# Designing a minibinder for a Polaribacter racemase family protein

The target was an aspartate/glutamate racemase family protein from Polaribacter.

Target sequence: MLDKLMAEAGENLADAGATCILICANTMHLCIDAVKKVVNIPVIHIAEATSNSILEKNIKKVALLGTKYTMEKDFFIDILTSFGIETIIPEQEERDLIHNVIYNELASGIIDSISKEKYLIIIDKLIKSGAEGIILGCTEIPLLIQQRDVSVPVFDTTKIHANAAFELVK

Starting binder, 80 residues: QNKYSVVVIDFKDIKKFTKKDRKKLIKQLKSAAKLSEKKGLVFVMLKGLSNLSNKDKLEVLLIGVAILSKADVPVDVVKN

Predicted structure:
Amino acid sequence: MLDKLMAEAGENLADAGATCILICANTMHLCIDAVKKVVNIPVIHIAEATSNSILEKNIKKVALLGTKYTMEKDFFIDILTSFGIETIIPEQEERDLIHNVIYNELASGIIDSISKEKYLIIIDKLIKSGAEGIILGCTEIPLLIQQRDVSVPVFDTTKIHANAAFELVK
Amino acid sequence: QNKYSVVVIDFKDIKKFTKKDRKKLIKQLKSAAKLSEKKGLVFVMLKGLSNLSNKDKLEVLLIGVAILSKADVPVDVVKN
Repeated sequence: MLDKLMAEAGENLADAGATCILICANTMHLCIDAVKKVVNIPVIHIAEATSNSILEKNIKKVALLGTKYTMEKDFFIDILTSFGIETIIPEQEERDLIHNVIYNELASGIIDSISKEKYLIIIDKLIKSGAEGIILGCTEIPLLIQQRDVSVPVFDTTKIHANAAFELVK
Repeated sequence: QNKYSVVVIDFKDIKKFTKKDRKKLIKQLKSAAKLSEKKGLVFVMLKGLSNLSNKDKLEVLLIGVAILSKADVPVDVVKN
């Protein structure tokens, strides 16, 4: 049912002249193939765009930061794995800390230097465990953590997704 | 019942993305997100971007992805 609705919408948007379709919703990743089958325009999922960006830097192992849902559910990691990218996540207590800072601080625009230090400690542990890049898998974490703070490439999924669409419509 | 809505945001081929345009876009995107909570599946179509500079196009797309991803709403881009 959702597949049919997404494919119908995609076809109608393509007929209306859409240049590309961005799938931003995490729950819609299962519908990607259904939409791609009925349209001749690019369909860009955020995890696919992120995977391509990682591979362009010859990176094969990354750490994923985000909400607990993003870090703990398989959909993002499964897409990364399908591109040959190994993904590690923080330990449970560290995932809880990352999640709570997103909801209790960053979502309200609060940038706390102590929370930043805790994030950097977690990131350093992930790098020491072999992460060659760090995925910032939500819109809030880039408010706290920037490329200059981290010794390996940072992958801001929001910027990567927007850039992928930009390259198609420029 | 098994319906979707499309919210069209038409920039009307403006050449410059101003502060007023940014505020209006943010309001429209947040309204689309609220509509999604009430009525289910909502798509946002961004059109009329052709005459914007590359910097302004990217800014529009970034704002769209940032707001719609947070609200779990698909976003769509149309070039005229």

All structures and binding effects described here were predicted by computer, not measured.

## Design 1: V78S

V78S, in the binder's third strand, made the modelled interaction much weaker. The valine had rested against G17 and A18 in a target loop, whereas serine found no lasting contact. Binder M45 picked up target A16 and A18, but binder K79 lost target V169. A small polar group was probably a poor cover for this nonpolar patch. The starting binder remained the working design.

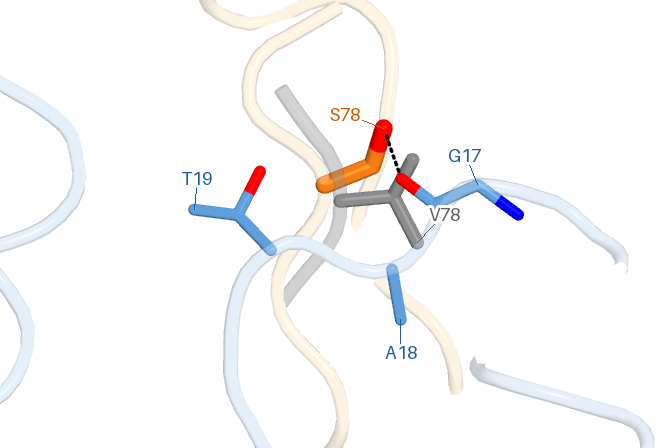
V78S beside target G17, A18 and T19, with the old side chain in gray, the new one in orange and target residues in blue. Here and below, any dashes link polar atoms that lie close in one sampled model; a bond that most other predictions lack is treated as absent in the text.

## Design 2: L62D + V65Y + V75M

L62D + V65Y + V75M was expected to hurt binding badly, and the binder could no longer be placed reliably. In its second helix, L62 had covered target T158, K159 and A162, and V65 had covered T158, H161 and A162. In its third strand, V75 had touched target L22 and C24 and formed a backbone hydrogen bond with L22. Adding charge and bulk to these close contacts could have caused trouble in several ways, so no single substitution could be blamed. All three were dropped.

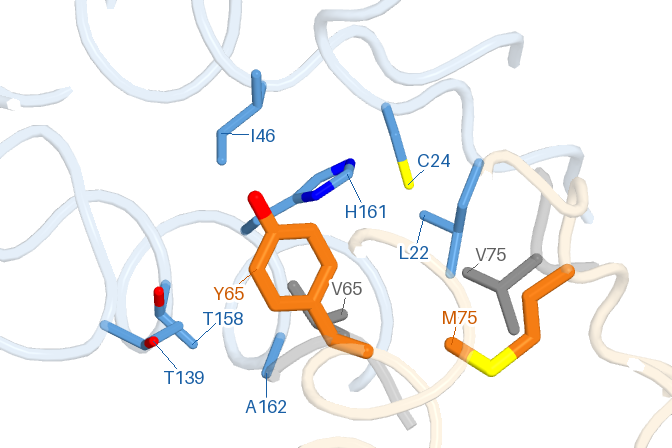
V65Y and V75M, with target residues including L22, C24, T158, H161 and A162.

## Design 3: V77T

With V77T, in the third strand, the modelled interaction got weaker. Valine had made backbone hydrogen bonds with target T19 and C20 while its side chain met C20 and V169. Threonine kept none of this consistently. The two side chains have nearly the same shape, which suggested that the site disfavored a hydroxyl in place of a methyl group. Valine stayed.

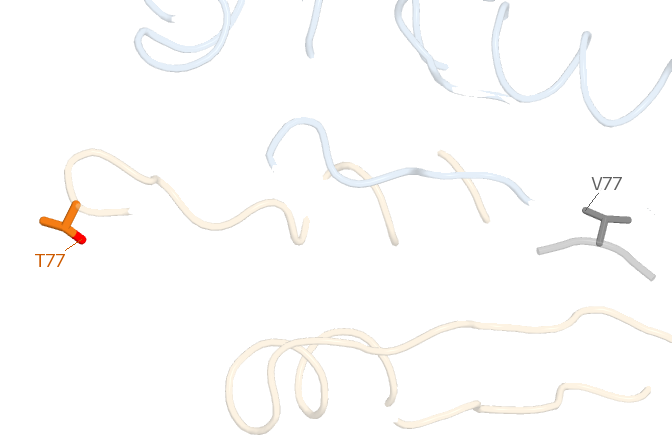
V77T, with the old binder laid onto the new pose and no target residue near enough to draw.

## Design 4: K3S

K3S, in the loop at the binder's N-terminus, was expected to help. Lysine and serine both only grazed target L5, so the local contacts did not explain the gain. Farther away, binder K57 formed a new hydrogen bond to the backbone of target V169, perhaps reflecting a small shift in how the binder sat. K3S entered the working design.

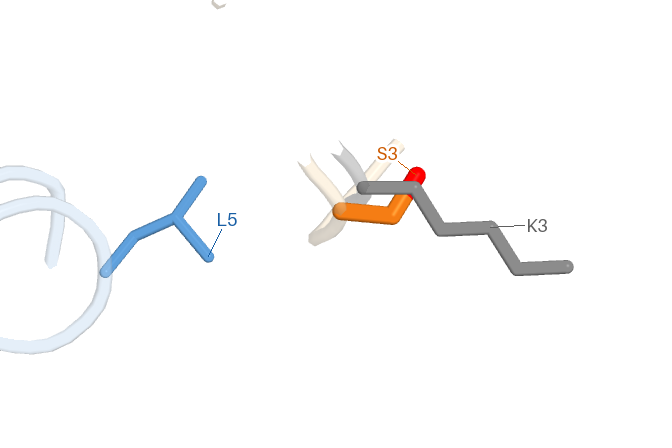
K3S next to target L5.

## Design 5: K19E + L58M + V75I

K19E + L58M + V75I strengthened the modelled interaction. Binder position 19, in the first helix, had no regular contact with the target at either charge. In the second helix, methionine at 58 kept leucine's contacts with target N163 and F166 and also reached A162. Isoleucine at 75 preserved valine's backbone bond and side-chain contact with target L22.

Elsewhere, binder L62 reached target T158, and binder K70 settled against target T139 with a hydrogen bond. The benefit could not be assigned to any one substitution, and all three joined the working design.

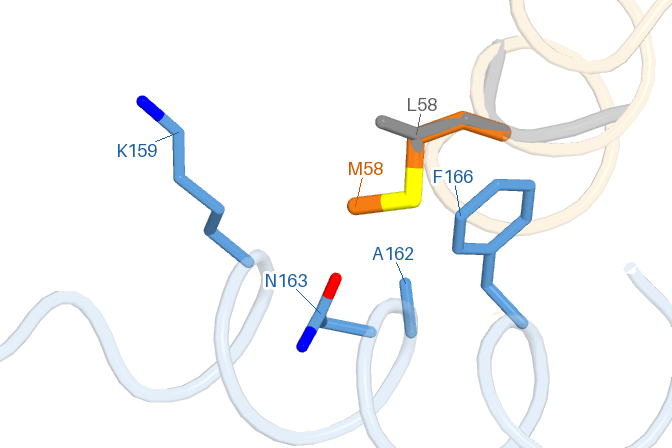
L58M among target K159, A162, N163 and F166.

## Design 6: M45F

M45F, in the second strand, was predicted to hurt considerably. Methionine had touched target L13, and phenylalanine extended that contact to A16 and A18. However, binder K70 came away from target T139, and binder V77 lost its side-chain contact with target C20. The rigid ring may have gained its local contacts by pushing other parts of the binder out of place. Methionine was kept.

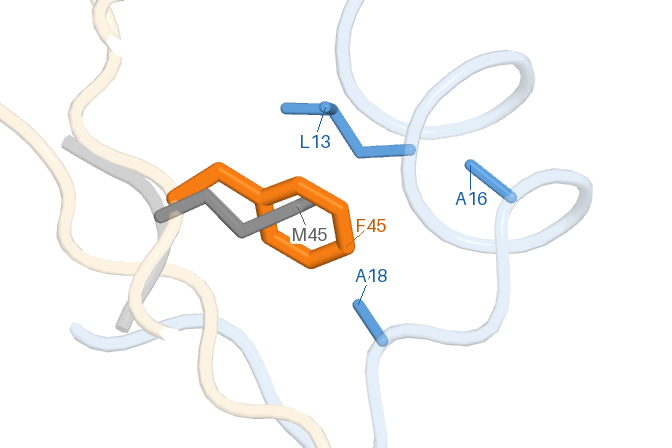
M45F facing target L13, A16 and A18.

## Design 7: M58L

Putting leucine back with M58L left the modelled interaction essentially unchanged. Leucine still lay against target N163 and F166, although it gave up A162, and binder L62 lost target T158. Either hydrophobic side chain seemed adequate, which suggested that design 5 owed its gain mainly to K19E, V75I or both. The working design retained M58.

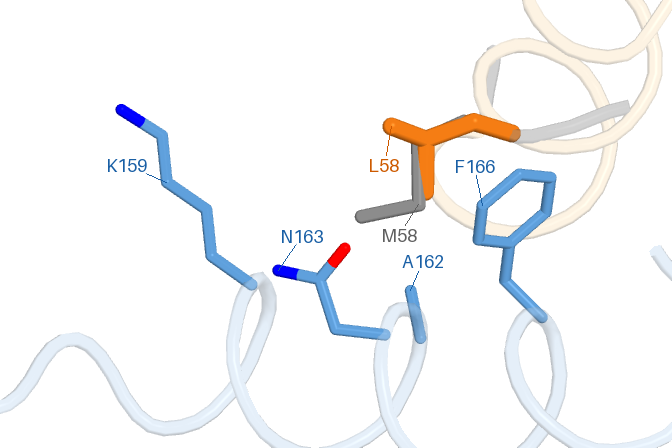
M58L with target K159, A162, N163 and F166.

## Design 8: L62V

L62V, in the second helix, was expected to make little difference. Leucine had spanned target T158, K159 and A162, while the shorter valine reached only A162. Binder A66 gained a contact with target T139. A nonpolar contact with A162 was apparently enough at this position, but with nothing gained overall, leucine stayed.

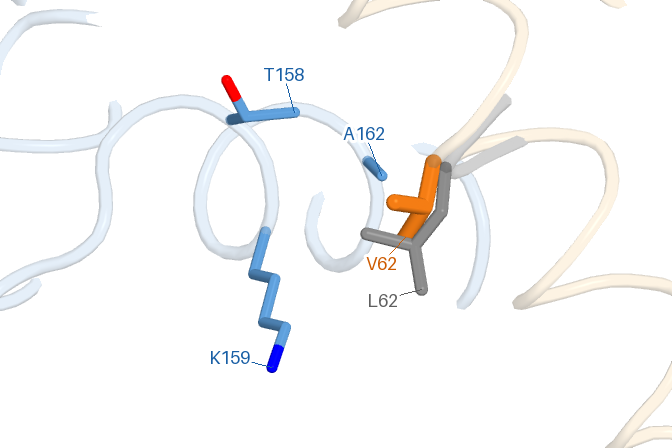
L62V opposite target T158, K159 and A162.

## Design 9: V65Y

The modelled interaction became far weaker with V65Y, this time made alone. Valine had nestled against target T158, H161 and A162. Tyrosine left A162, stretched to C24 and T139, and hydrogen-bonded to H161. Meanwhile, binder L61 also lost A162, and the hydrogen bonds from binder K57 to target V169 and from binder K70 to target T139 disappeared.

The ring was probably too large to let the helix sit properly, and it may have contributed to the result of design 2 as well. The substitution was discarded.

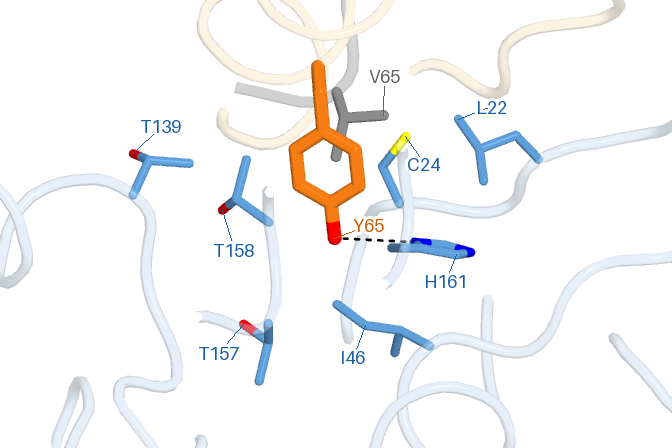
V65Y amid target residues including C24, T139, T158 and H161.

## Design 10: I75Y

I75Y, in the third strand, was expected to hurt. Isoleucine had held target L22 through both its side chain and a backbone hydrogen bond, but tyrosine only brushed it. Binder K70 also lost its hydrogen bond to target T139. Valine and isoleucine are compact, branched residues that favor strands, and they likely suited this close pairing better than a large aromatic ring. I75 remained.

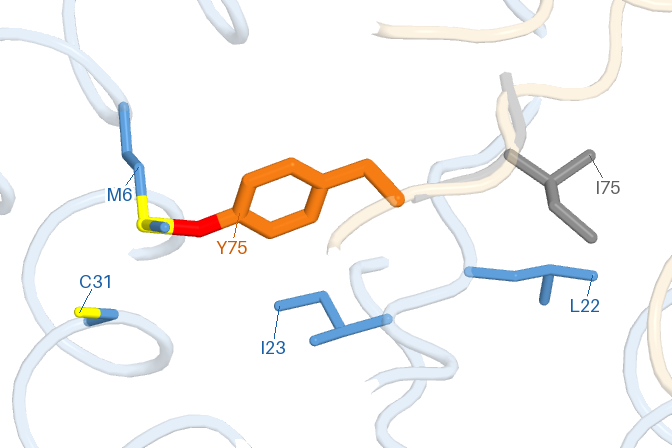
I75Y near target M6, L22, I23 and C31, with the old binder laid onto the new pose.

## Design 11: Y4K + L61I + L62R

Together, Y4K + L61I + L62R sharply weakened the modelled interaction. In the binder's N-terminal loop, Y4 had lain across target L5 and A9 and hydrogen-bonded to N12, none of which lysine maintained. In the second helix, isoleucine at 61 kept target A162 and F166 but lost A165. Arginine at 62 only skimmed target T158 and A162, and its charge may have been unwelcome near target K159.

Each position gave up contact, so the damage could not be traced to just one. The working design did not change.

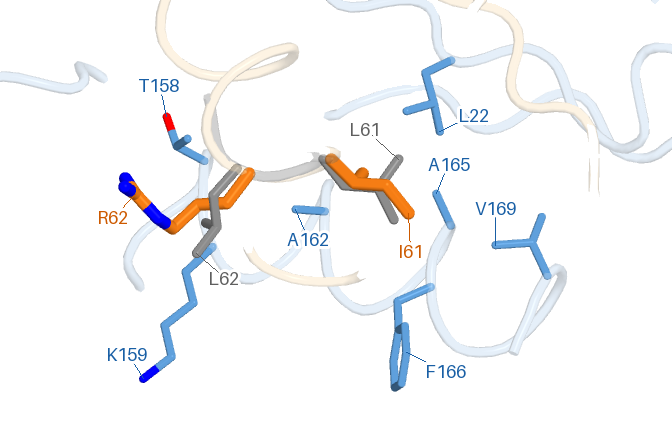
L61I and L62R, with target residues including T158, K159, A162, A165 and F166.

## Design 12: F43I + L61Y + K70A

F43I + L61Y + K70A was expected to do great harm to binding, and it yielded no trustworthy arrangement of the complex. In the second strand, F43 had covered target M6, A9 and L13. In the second helix, L61 had met target A162, A165 and F166, while K70 had bonded to target T139 and formed a salt bridge with E140. A smaller hydrophobic surface, a crowded helix and a missing charge pair were all plausible causes. None of the substitutions was carried forward.

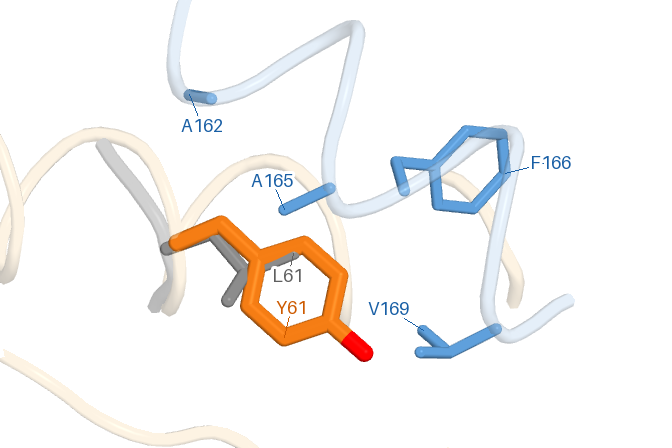
L61Y beside target A162, A165, F166 and V169.

## Design 13: L61V

L61V on its own made the modelled interaction drastically weaker. The binder's position became uncertain, leaving no new contacts to interpret. Leucine had fitted against target A162, A165 and F166, and valine is both shorter and less favorable in a helix. The site seemed to need leucine's particular reach and shape, a reading consistent with the isoleucine and tyrosine designs, although those carried other changes. L61 was retained.

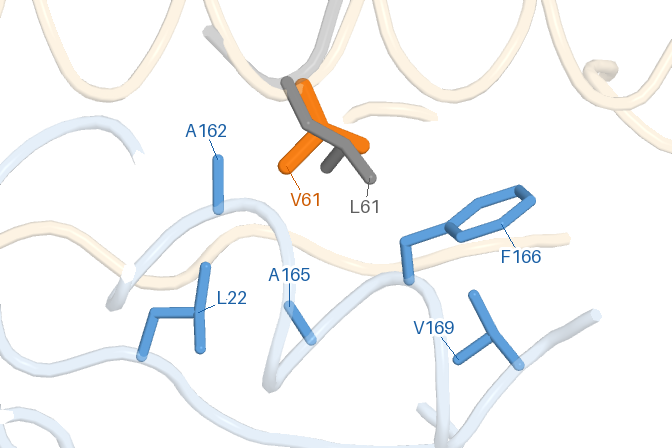
L61V with target L22, A162, A165, F166 and V169.

## Design 14: L62T

L62T was expected to hurt. Where leucine had pressed against target T158, K159 and A162, threonine made only glancing contact with T158 and A162. A new contact between binder P74 and target M6 did not make up for it. Since the similarly sized valine had been tolerated, the polar hydroxyl was the likelier problem. The working design kept leucine.

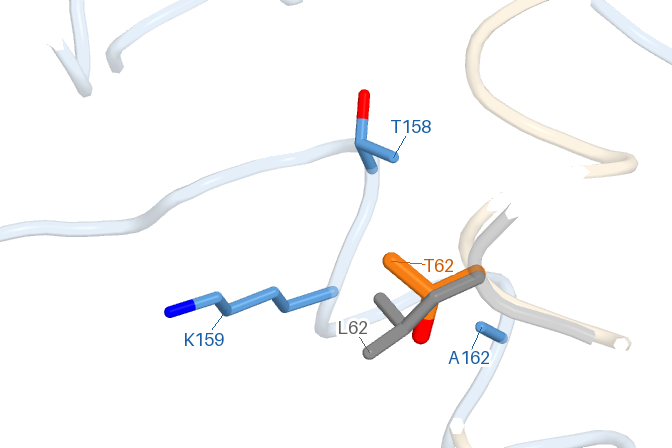
L62T facing target T158, K159 and A162.

## Design 15: L62I

With L62I, the modelled interaction held about steady. Like valine, isoleucine kept target A162 and let go of T158 and K159. This supported the idea that binder position 62 needed a nonpolar side chain but, unlike its neighbor L61, was flexible about shape. The substitution was not adopted.

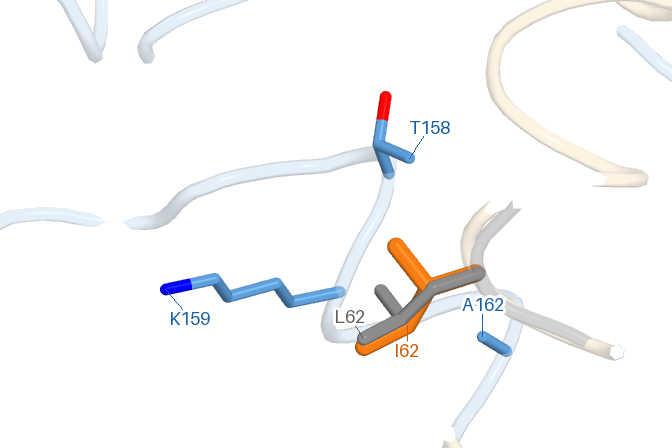
L62I alongside target T158, K159 and A162.

## Design 16: D76A

The modelled interaction got stronger with D76A, in the third strand. Aspartate and alanine both touched target L13, so the likely benefit was removing a charge from beside a hydrophobic side chain, where it would have had less access to water. Elsewhere, binder Y4 gained contact with target E8, and binder D72 lost a hydrogen bond to target T27. D76A became part of the working design.

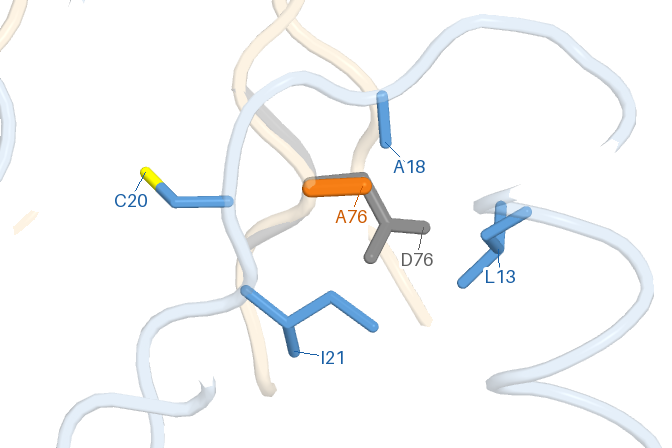
D76A near target L13, A18, C20 and I21.

## Design 17: K79L

K79L, in the binder's C-terminal loop, was expected neither to help nor to hurt appreciably. Lysine had touched target V169 and made hydrogen bonds to T19 and the backbone of K170. Leucine kept only the V169 contact. Binder N54 gained target K170, while binder M45 lost target L13. The hydrogen bonds at this end of the chain appeared dispensable, but lysine stayed in the working design.

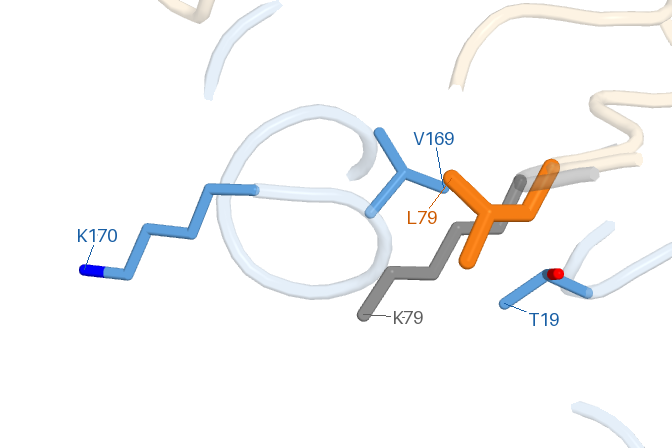
K79L with target T19, V169 and K170.

## The final binder

Design 16 was the best overall, carrying K3S + K19E + L58M + V75I + D76A. Its modelled interaction was much stronger than that of the starting binder, and its interface was predicted with confidence.

Final sequence: QNSYSVVVIDFKDIKKFTEKDRKKLIKQLKSAAKLSEKKGLVFVMLKGLSNLSNKDKMEVLLIGVAILSKADVPIAVVKN

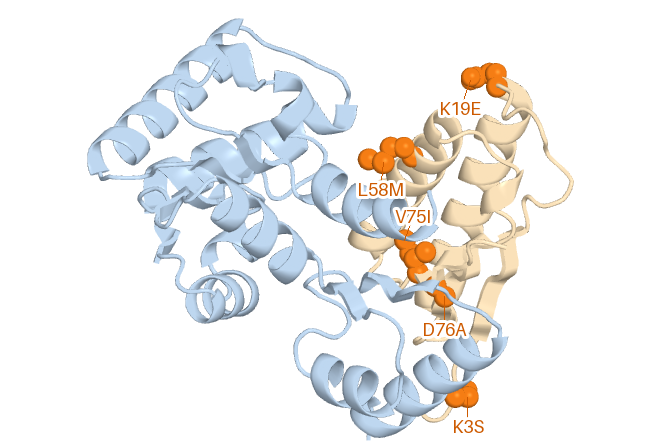
The final complex, with the target in pale blue, the binder in pale orange and side chains that differ from the start as orange spheres.

## What this target wants from a binder

The predictions favored a closely fitted, nonpolar helix face against target T158 to F166. On the binder, that meant leucine at 61, a compact valine at 65, leucine or methionine at 58, and leucine, isoleucine or valine at 62.

They also favored a binder strand paired through its backbone with target T19, C20 and L22. Isoleucine or valine suited position 75, valine suited 77 and 78, and alanine was preferable to aspartate at 76, beside target L13.

Binder Y4, F43 and the flexible M45 covered the target helix running through L5, A9 and L13, while binder K70 paired with target E140. Y4, F43 and K70 were only changed alongside other residues, so their individual importance remained uncertain. Position 79 accepted lysine or leucine, and serine was favored over lysine at 3 for no clear reason.

The predictions argued against shortening L61, placing hydroxyl groups at 62, 77 or 78, and putting aromatic rings at 45, 65 or 75. Even when a ring touched more of the target, it cost contacts elsewhere and the modelled interaction was weaker.